Biochemist: The target is a SUKH-3 immunity protein from an actinomycete toxin-antitoxin system. Its site consists mostly of loops, with a few acidic residues on helices.

The target sequence is MAENDADALKLLHELDDPEWIEWPRGYDPRKTGRLFADLLARLNVAFESLCVSEQDVQDSSEYGRITIPDKATIAGTRIVVCVSKFGSLALICADNPRAYLGTEEAQQEGVLDATDLATTRAALTGLGYVVIPEELIENEYEGQTLLRTPGQRVSWWDRYFGER

The starting nanobody is EVQLLESGGGLVQPGGSLRLSCAASGRTVSDYRMAWFRQAPGKERELVSEINYFGSEYYADSVKGRFTISRDNSKNTLYLQMNSLKPEDTAVYYCNARTWENKKAVGYWGQGTLVTVSS

Predicted structure:
């Protein structure tokens, strides 16, 4: 995860440009895709398994996901890594994105082993991704970008990983 | 702040149907991201289905086409309609709700309701 939650939250605010909603200013999908392919290769090696990659083609701030299959994890539950188009932000999720309130809950429920979490985080940080705690990304959005539907509240997840 | 009470579990034969209910007290269910989880004996808890603030639905692959999540704001209740039940659906089913308190995400769990699918 980022050095601490305050540093992570500061980054989320710094990346938040109201004029660039779906992707950041200067977004380079080829560079993003090359880094994503490198991540897939690292995870395949680290987990000795063929991880599944999915790229979000359009209308989303999420770039893509890599699924570490349940057979390859210590807990027997798949791990899903989500990568944003913004700031090389990444999430590590047990079972499915947003299924648990962060890795702490996932570990308490026995669906995420600390060793697998550390292995996944190391692969991400080794490539320069910024791992944001899922519990932080689920906090209520406090920025200026107009994402809100009248009467509804949104999270930082909606800002950086949400569909448009 | 919110209390969740599941009901509707029971014994059913393979191919049968059940509807689970999760009654919420306190805040309305529409203010939450609501979900159903299940835990079979000797297995880890797993996400079954979710409905978000906007009404978008998620289903685990093992239940797609057989289970339907919905909510009724007037009754402040979340539902899971389970059709074509199989023995592998046997589990304790838990209701889960997520919201924000002072901008921080918080979650609430119900106590669970047992579903047994057996001949």
């Amino acid at each position: 995860m980022a050095e601490n939650d305050a540093d992570a939250l500061k980054l989320l605010h710094e990346l938040d440009d109201p004029e660039w909603i779906e992707w950041p200013r200067g977004y380079d999908p080829r560079k993003t895709g090359r880094l994503f392919a490198d991540l897939l290769a690292r995870l395949n090696v680290a987990f000795e398994s063929l991880c599944v990659s999915e790229q979000d083609v359009q209308d989303s701030s999420e770039y893509g996901r890599i699924t570490i299959p349940d057979k390859a994890t210590i807990a027997g539950t798949r791990i899903v890594v989500c990568v944003s188009k913004f700031g090389s932000l990444a999430l590590i999720c047990a079972d499915n994105p947003r299924a648990y309130l962060g890795t702490e809950e996932a570990q308490q429920e026995g669906v995420l082993d600390a060793t697998d979490l550390a292995t996944t985080r190391a692969a991400l940080t080794g490539l320069g991704y910024v791992v944001i705690p899922e519990e932080l990304i689920e906090n209520e959005y406090e920025g200026q970008t107009l994402l809100r539907t009248p009467g509804q509240r949104v999270s930082w997840w909606d800002r950086y990983f949400g569909e448009r | 702040e919110v209390q969740l009470l599941e009901s509707g579990g029971g014994l059913v034969q393979p191919g049968g149907s059940l509807r689970l209910s999760c009654a919420a007290s306190g805040r309305t269910v529409s203010d939450y991201r609501m979900a159903w989880f299940r835990q079979a004996p000797g297995k880890e808890r797993e996400l079954v289905s979710e409905i978000n603030y906007f009404g978008s639905e998620y289903y685990a692959d093992s239940v797609k086409g057989r289970f339907t999540i919905s909510r009724d704001n007037s009754k402040n209740t979340l539902y899971l309609q389970m059709n074509s039940l199989k023995p592998e659906d046997t589990a304790v089913y838990y209701c889960n709700a997520r919201t924000w308190e002072n901008k921080k995400a918080v979650g609430y769990w119900g106590q669970g309701t047992l579903v047994t699918v057996s001949s």

How should I read the swaps?

Structural biologist: All the structures and binding effects here are computed, with none measured. Numbering runs sequentially along each chain rather than by an antibody scheme. Each round edits the best binder so far, the template, and is compared with it.

Biochemist: What does Phe54Tyr/Arg98Asp do?

Structural biologist: It is predicted to diminish binding greatly. The binder's Arg98, in CDR3, hydrogen-bonds to the backbone of target Arg98, Ala99 and Tyr100 and pairs with target Glu105. Aspartate probably cannot replace those bonds, but no reliable pose emerges, and the CDR2 swap is not isolated.

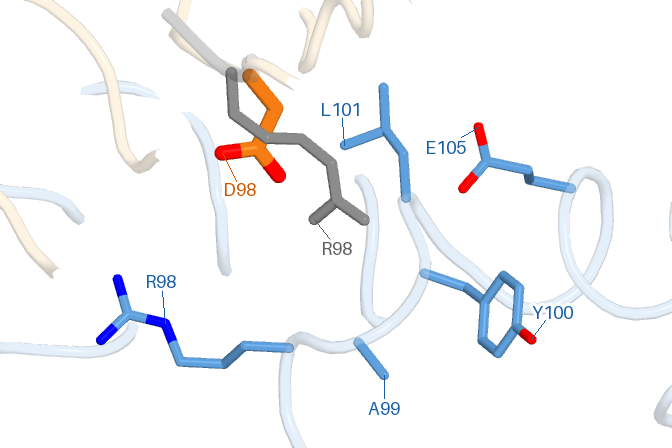
Arg98Asp overlaid on the earlier pose near target Arg98 and Glu105, with the old side chain gray, the new orange and target residues blue. These views use one predicted model apiece and draw its polar contacts as dashes; the text counts only contacts that most of the models share.

Biochemist: And Arg33Tyr/Trp100Tyr?

Structural biologist: Far inferior by the score. The binder's Arg33, in CDR1, forms a salt bridge with target Glu138. Its Trp100, in CDR3, bonds to that glutamate's backbone and lies against target Asn139, Glu140 and Arg153 through Ser155. The variant's placement is uncertain, and either loss could be responsible.

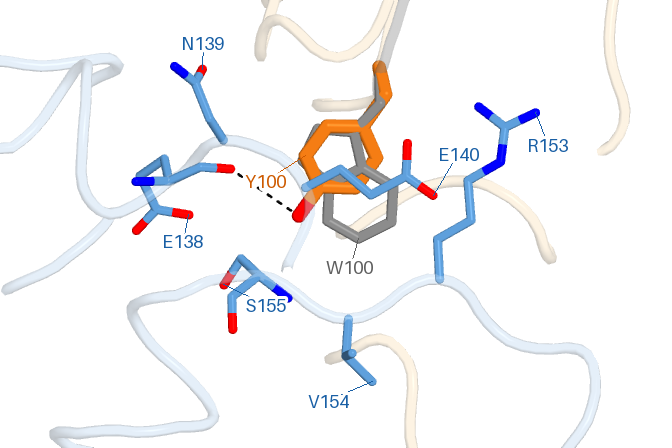
Trp100Tyr among target Glu138 to Glu140 and Arg153 to Ser155.

Biochemist: What about Tyr58His/Trp100Glu?

Structural biologist: Predicted binding diminishes sharply, with no dependable pose. In CDR2, the binder's Tyr58 originally rests on target Asn96. The pair alters that ring and puts an acid where tryptophan meets target Glu138 and Glu140, plausibly adding repulsion.

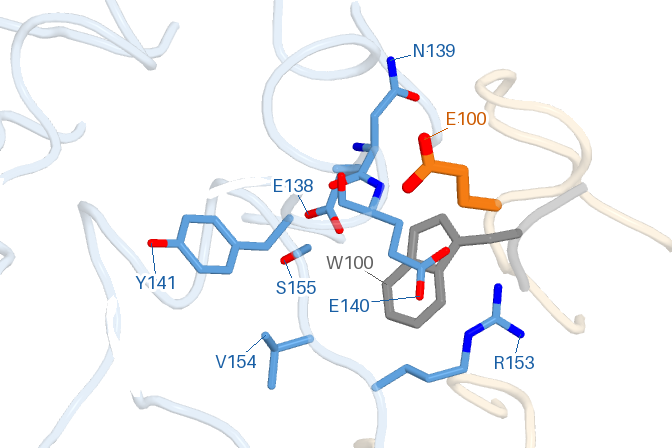
Trp100Glu overlaid on the earlier pose near target Glu138, Glu140 and Arg153.

Biochemist: How does Arg33Lys fare?

Structural biologist: It is inferior by the score. Lysine keeps the charge but may not reach both target Glu138 and the backbone of target Arg98, as arginine's branched tip does. The pose is too uncertain to confirm that.

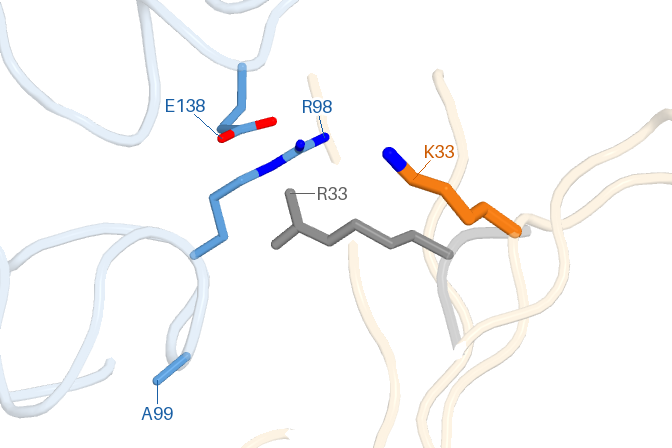
Arg33Lys beside target Arg98, Ala99 and Glu138.

Biochemist: And Glu50Gln?

Structural biologist: It is predicted to boost binding greatly and becomes the template. This CDR2 glutamate only grazes target Arg98, whereas glutamine hydrogen-bonds to target Asn96 and the backbone of Pro97. An amide can donate hydrogen bonds that a carboxylate cannot, which likely suits this loop.

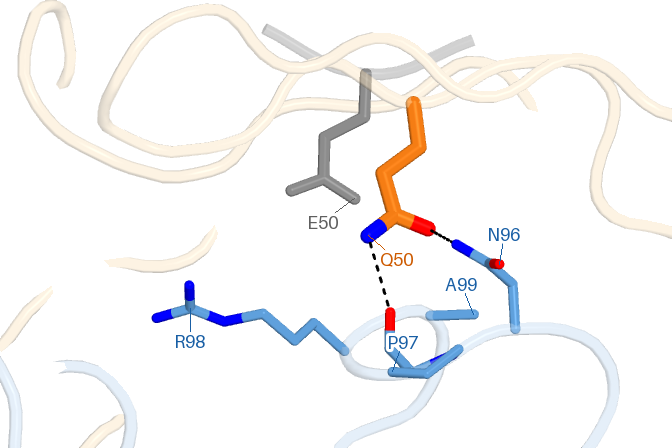
Glu50Gln beside target Asn96 to Ala99.

Biochemist: What happens with Trp100Lys?

Structural biologist: The result is far inferior by the score and cannot be placed reliably. A flexible, charged chain presumably cannot fill the space that the broad indole occupies between the target's Asn139 and Val154 loops.

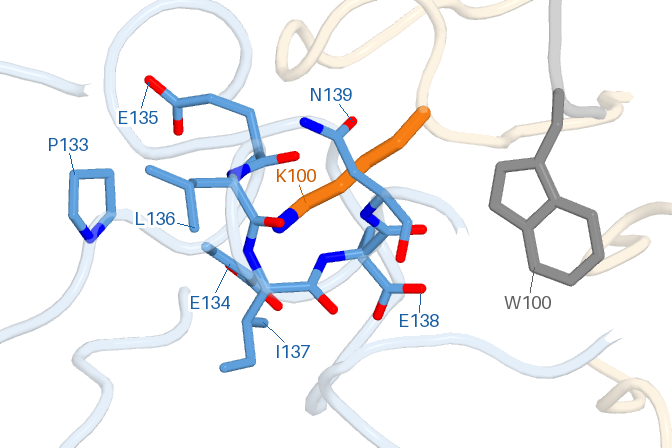
Trp100Lys overlaid on the earlier pose near target Pro133 to Asn139.

Biochemist: And Gln50Ser/Ser56Arg?

Structural biologist: Together they greatly diminish predicted binding. Serine is probably too short for glutamine's bonds to target Asn96 and Pro97. The binder's Ser56, also in CDR2, only brushes target Glu163, and without a trustworthy pose there is no telling whether arginine pairs with that acid.

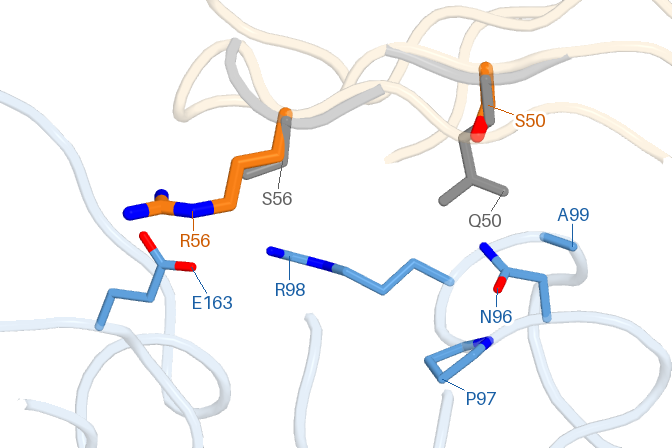
Gln50Ser/Ser56Arg overlaid on the earlier pose near target Asn96, Pro97 and Glu163.

Biochemist: How about Phe54Val/Tyr58Lys?

Structural biologist: By the score, it is much inferior. The template's Phe54 leans on target Arg148, while its Tyr58 lies against target Arg78 and Asn96 and bonds to Asp95. Valine scarcely reaches target Gln152 and lysine holds no steady contact, suggesting that CDR2 benefits from rings here.

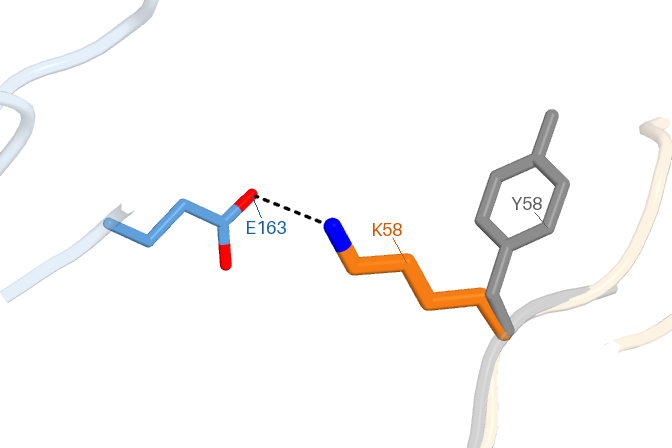
Tyr58Lys with target Glu163, the old binder overlaid on the new pose.

Biochemist: What does Tyr53Ile/Lys103Arg give?

Structural biologist: Greatly diminished predicted binding, with no convincing pose. In CDR2, the binder's Tyr53 covers target Arg153 and Val154 and bonds to the former's backbone, which isoleucine's side chain cannot do. In CDR3, its Lys103 pairs with target Glu142. Arginine keeps that charge, but this round cannot separate the swaps.

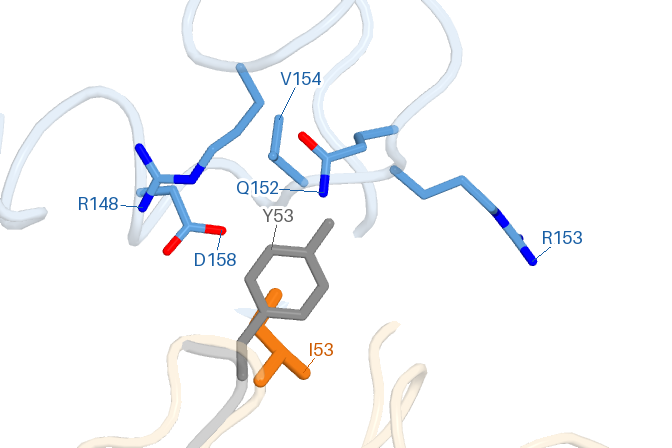
Tyr53Ile overlaid on the earlier pose near target Arg153 and Val154.

Biochemist: And Arg98Val/Lys104His?

Structural biologist: That CDR3 pair is far inferior by the score. Valine loses arginine's bonds to the backbone of target Arg98 and Tyr100 and hardly meets Leu101. Binder position 104 skims target Asn139 either way, so the arginine is the likelier loss.

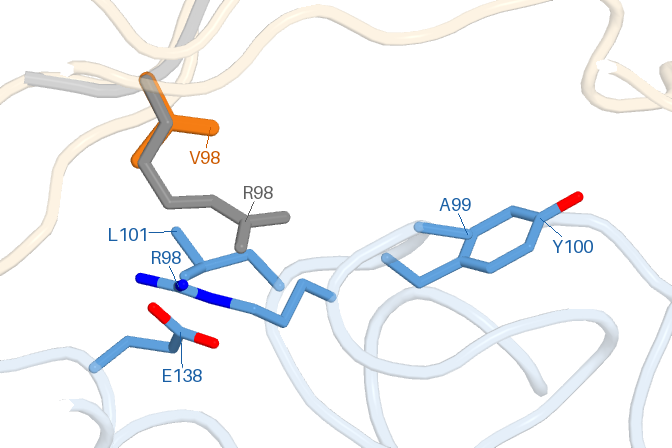
Arg98Val beside target Arg98 to Leu101 and Glu138.

Biochemist: What about Lys103Asn?

Structural biologist: It is predicted to diminish binding severely. Lysine makes a backbone-to-backbone bond with target Glu140 and a salt bridge with Glu142. Short, neutral asparagine cannot supply the bridge, a plausible cause, though its pose is unresolved.

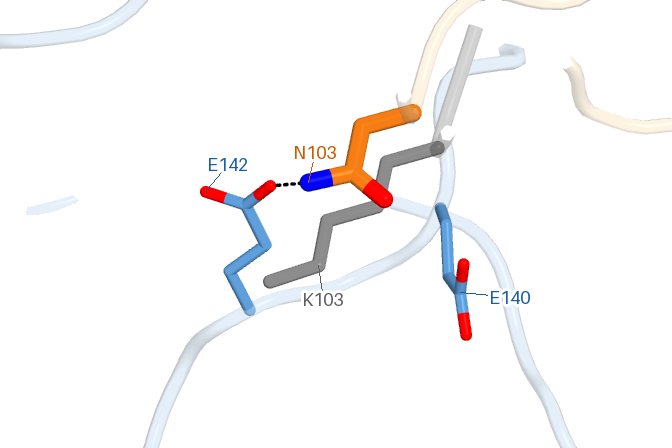
Lys103Asn beside target Glu140 and Glu142.

Biochemist: How does Tyr32Arg/Tyr53Asn fare?

Structural biologist: It is superior by the score, so both swaps enter the template. Asn53 trades tyrosine's packing for hydrogen bonds to target Arg98 and Asp158, and its backbone bonds to target Gln152. Binder position 32, in CDR1, has no stable contact before or after. The new bonds may explain the gain, but neither swap is isolated.

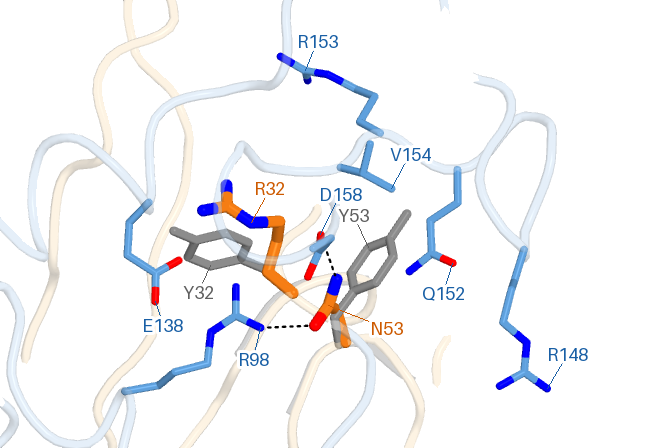
Tyr32Arg/Tyr53Asn with target Arg98, Gln152, Arg153 and Asp158.

Biochemist: And Gln50Glu?

Structural biologist: The reversal greatly diminishes predicted binding. Glutamine now bonds to the backbone of target Pro97 and Ala99, while glutamate only skims that loop. The bond from binder Asn53 to target Asp158 also disappears. This supports the need for a donor at position 50.

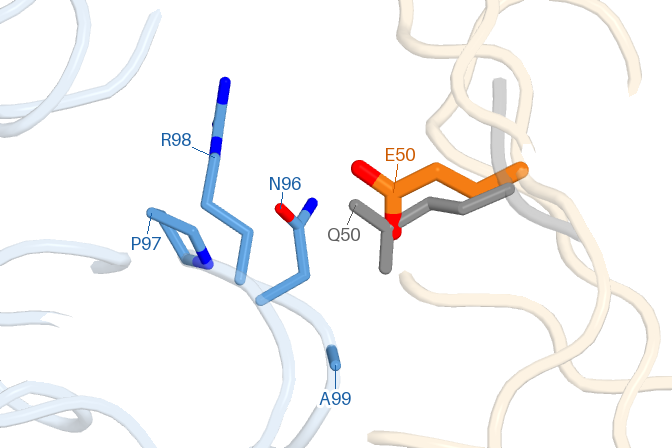
Gln50Glu beside target Asn96 to Ala99.

Biochemist: What does Asn53Thr do?

Structural biologist: It is about level by the score, and the template keeps asparagine. Threonine gives up the bonds to target Arg98, Gln152 and Asp158, merely brushing the arginine. The contacts do not explain why this costs so little.

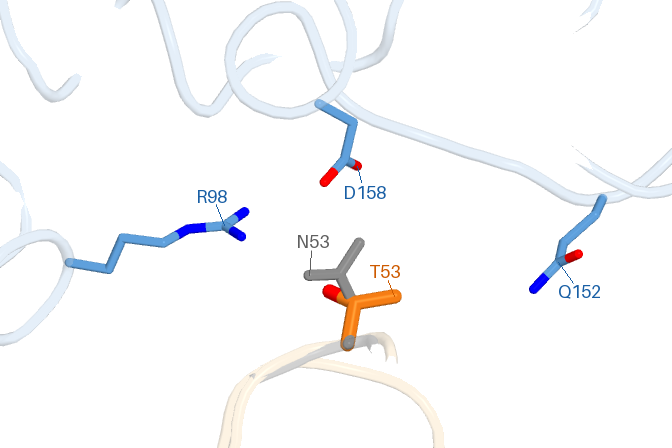
Asn53Thr beside target Arg98, Gln152 and Asp158.

Biochemist: And Asp31Gly?

Structural biologist: Predicted binding diminishes. This CDR1 aspartate has no lasting target contact, and glycine only just reaches target Gln152, so the contacts offer no explanation. A looser loop is one possibility.

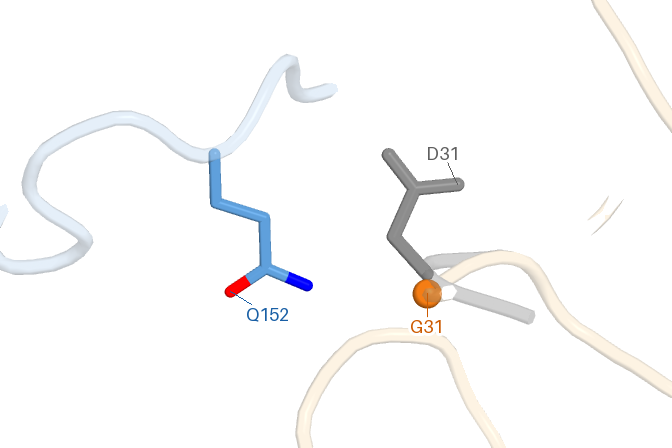
Asp31Gly beside target Gln152.

Biochemist: What happens with Phe54Tyr/Lys103Arg?

Structural biologist: The pair is predicted to boost binding and joins the template. Phenylalanine simply rests on target Asp158, whereas tyrosine hydrogen-bonds to it and lies against target Arg148, Gly162 and Glu163. Arginine keeps lysine's contacts and adds packing on target Glu140. Either could contribute. Both also appear in earlier losing pairs, which points to their partners there, although the template differs.

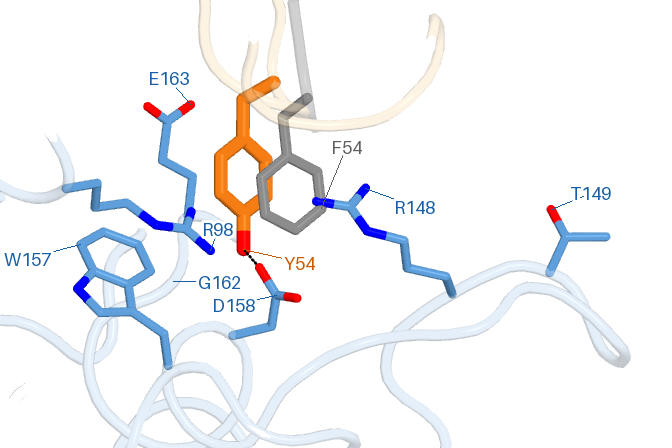
Phe54Tyr among target Arg148, Asp158, Gly162 and Glu163.

Biochemist: And Arg103Ile/Val106Ser?

Structural biologist: Far inferior by the score, with no credible pose. Isoleucine cannot form arginine's salt bridge with target Glu142, while the binder's Val106, also in CDR3, has only a glancing contact with target Leu101. The lost charge seems the likelier cause, as with Lys103Asn.

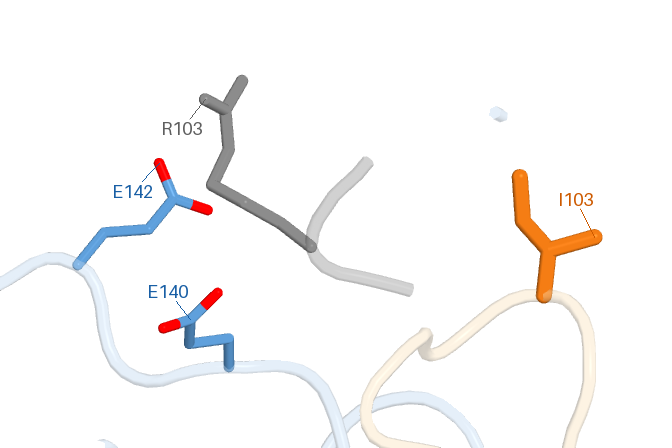
Arg103Ile overlaid on the earlier pose near target Glu140 and Glu142.

Biochemist: Which design is best overall?

Structural biologist: The one carrying Tyr32Arg/Glu50Gln/Tyr53Asn/Phe54Tyr/Lys103Arg. It is far superior to the start by the score, and its interface is confidently modelled.

Its sequence is EVQLLESGGGLVQPGGSLRLSCAASGRTVSDRRMAWFRQAPGKERELVSQINNYGSEYYADSVKGRFTISRDNSKNTLYLQMNSLKPEDTAVYYCNARTWENRKAVGYWGQGTLVTVSS

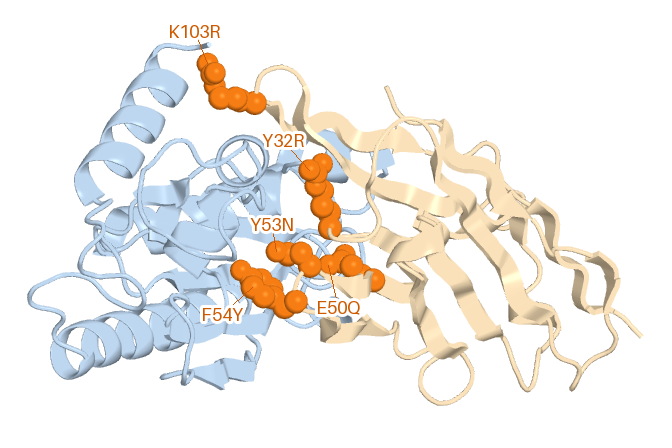
The final complex, with the target pale blue, the binder pale orange and side chains that differ from the start as orange spheres.

Biochemist: So what does this target want from a binder?

Structural biologist: The predictions favor hydrogen-bond donors facing the target backbone from Pro97 to Tyr100, supplied by the binder's Arg33, Gln50 and Arg98. They favor tryptophan at binder position 100, between two target loops, and a long, positive side chain at 103, opposite target Glu142. In CDR2 they prefer tyrosines at 54 and 58, which pack while bonding to target Asp158 and Asp95, though that evidence comes from paired swaps. Binder position 53 accepts asparagine or threonine.

They disfavor glutamate at binder position 50, lysine at 33 or 100, a neutral residue at 103 and glycine at 31. Both pairs that remove the binder's Arg98 also fare badly, so that arginine looks worth keeping.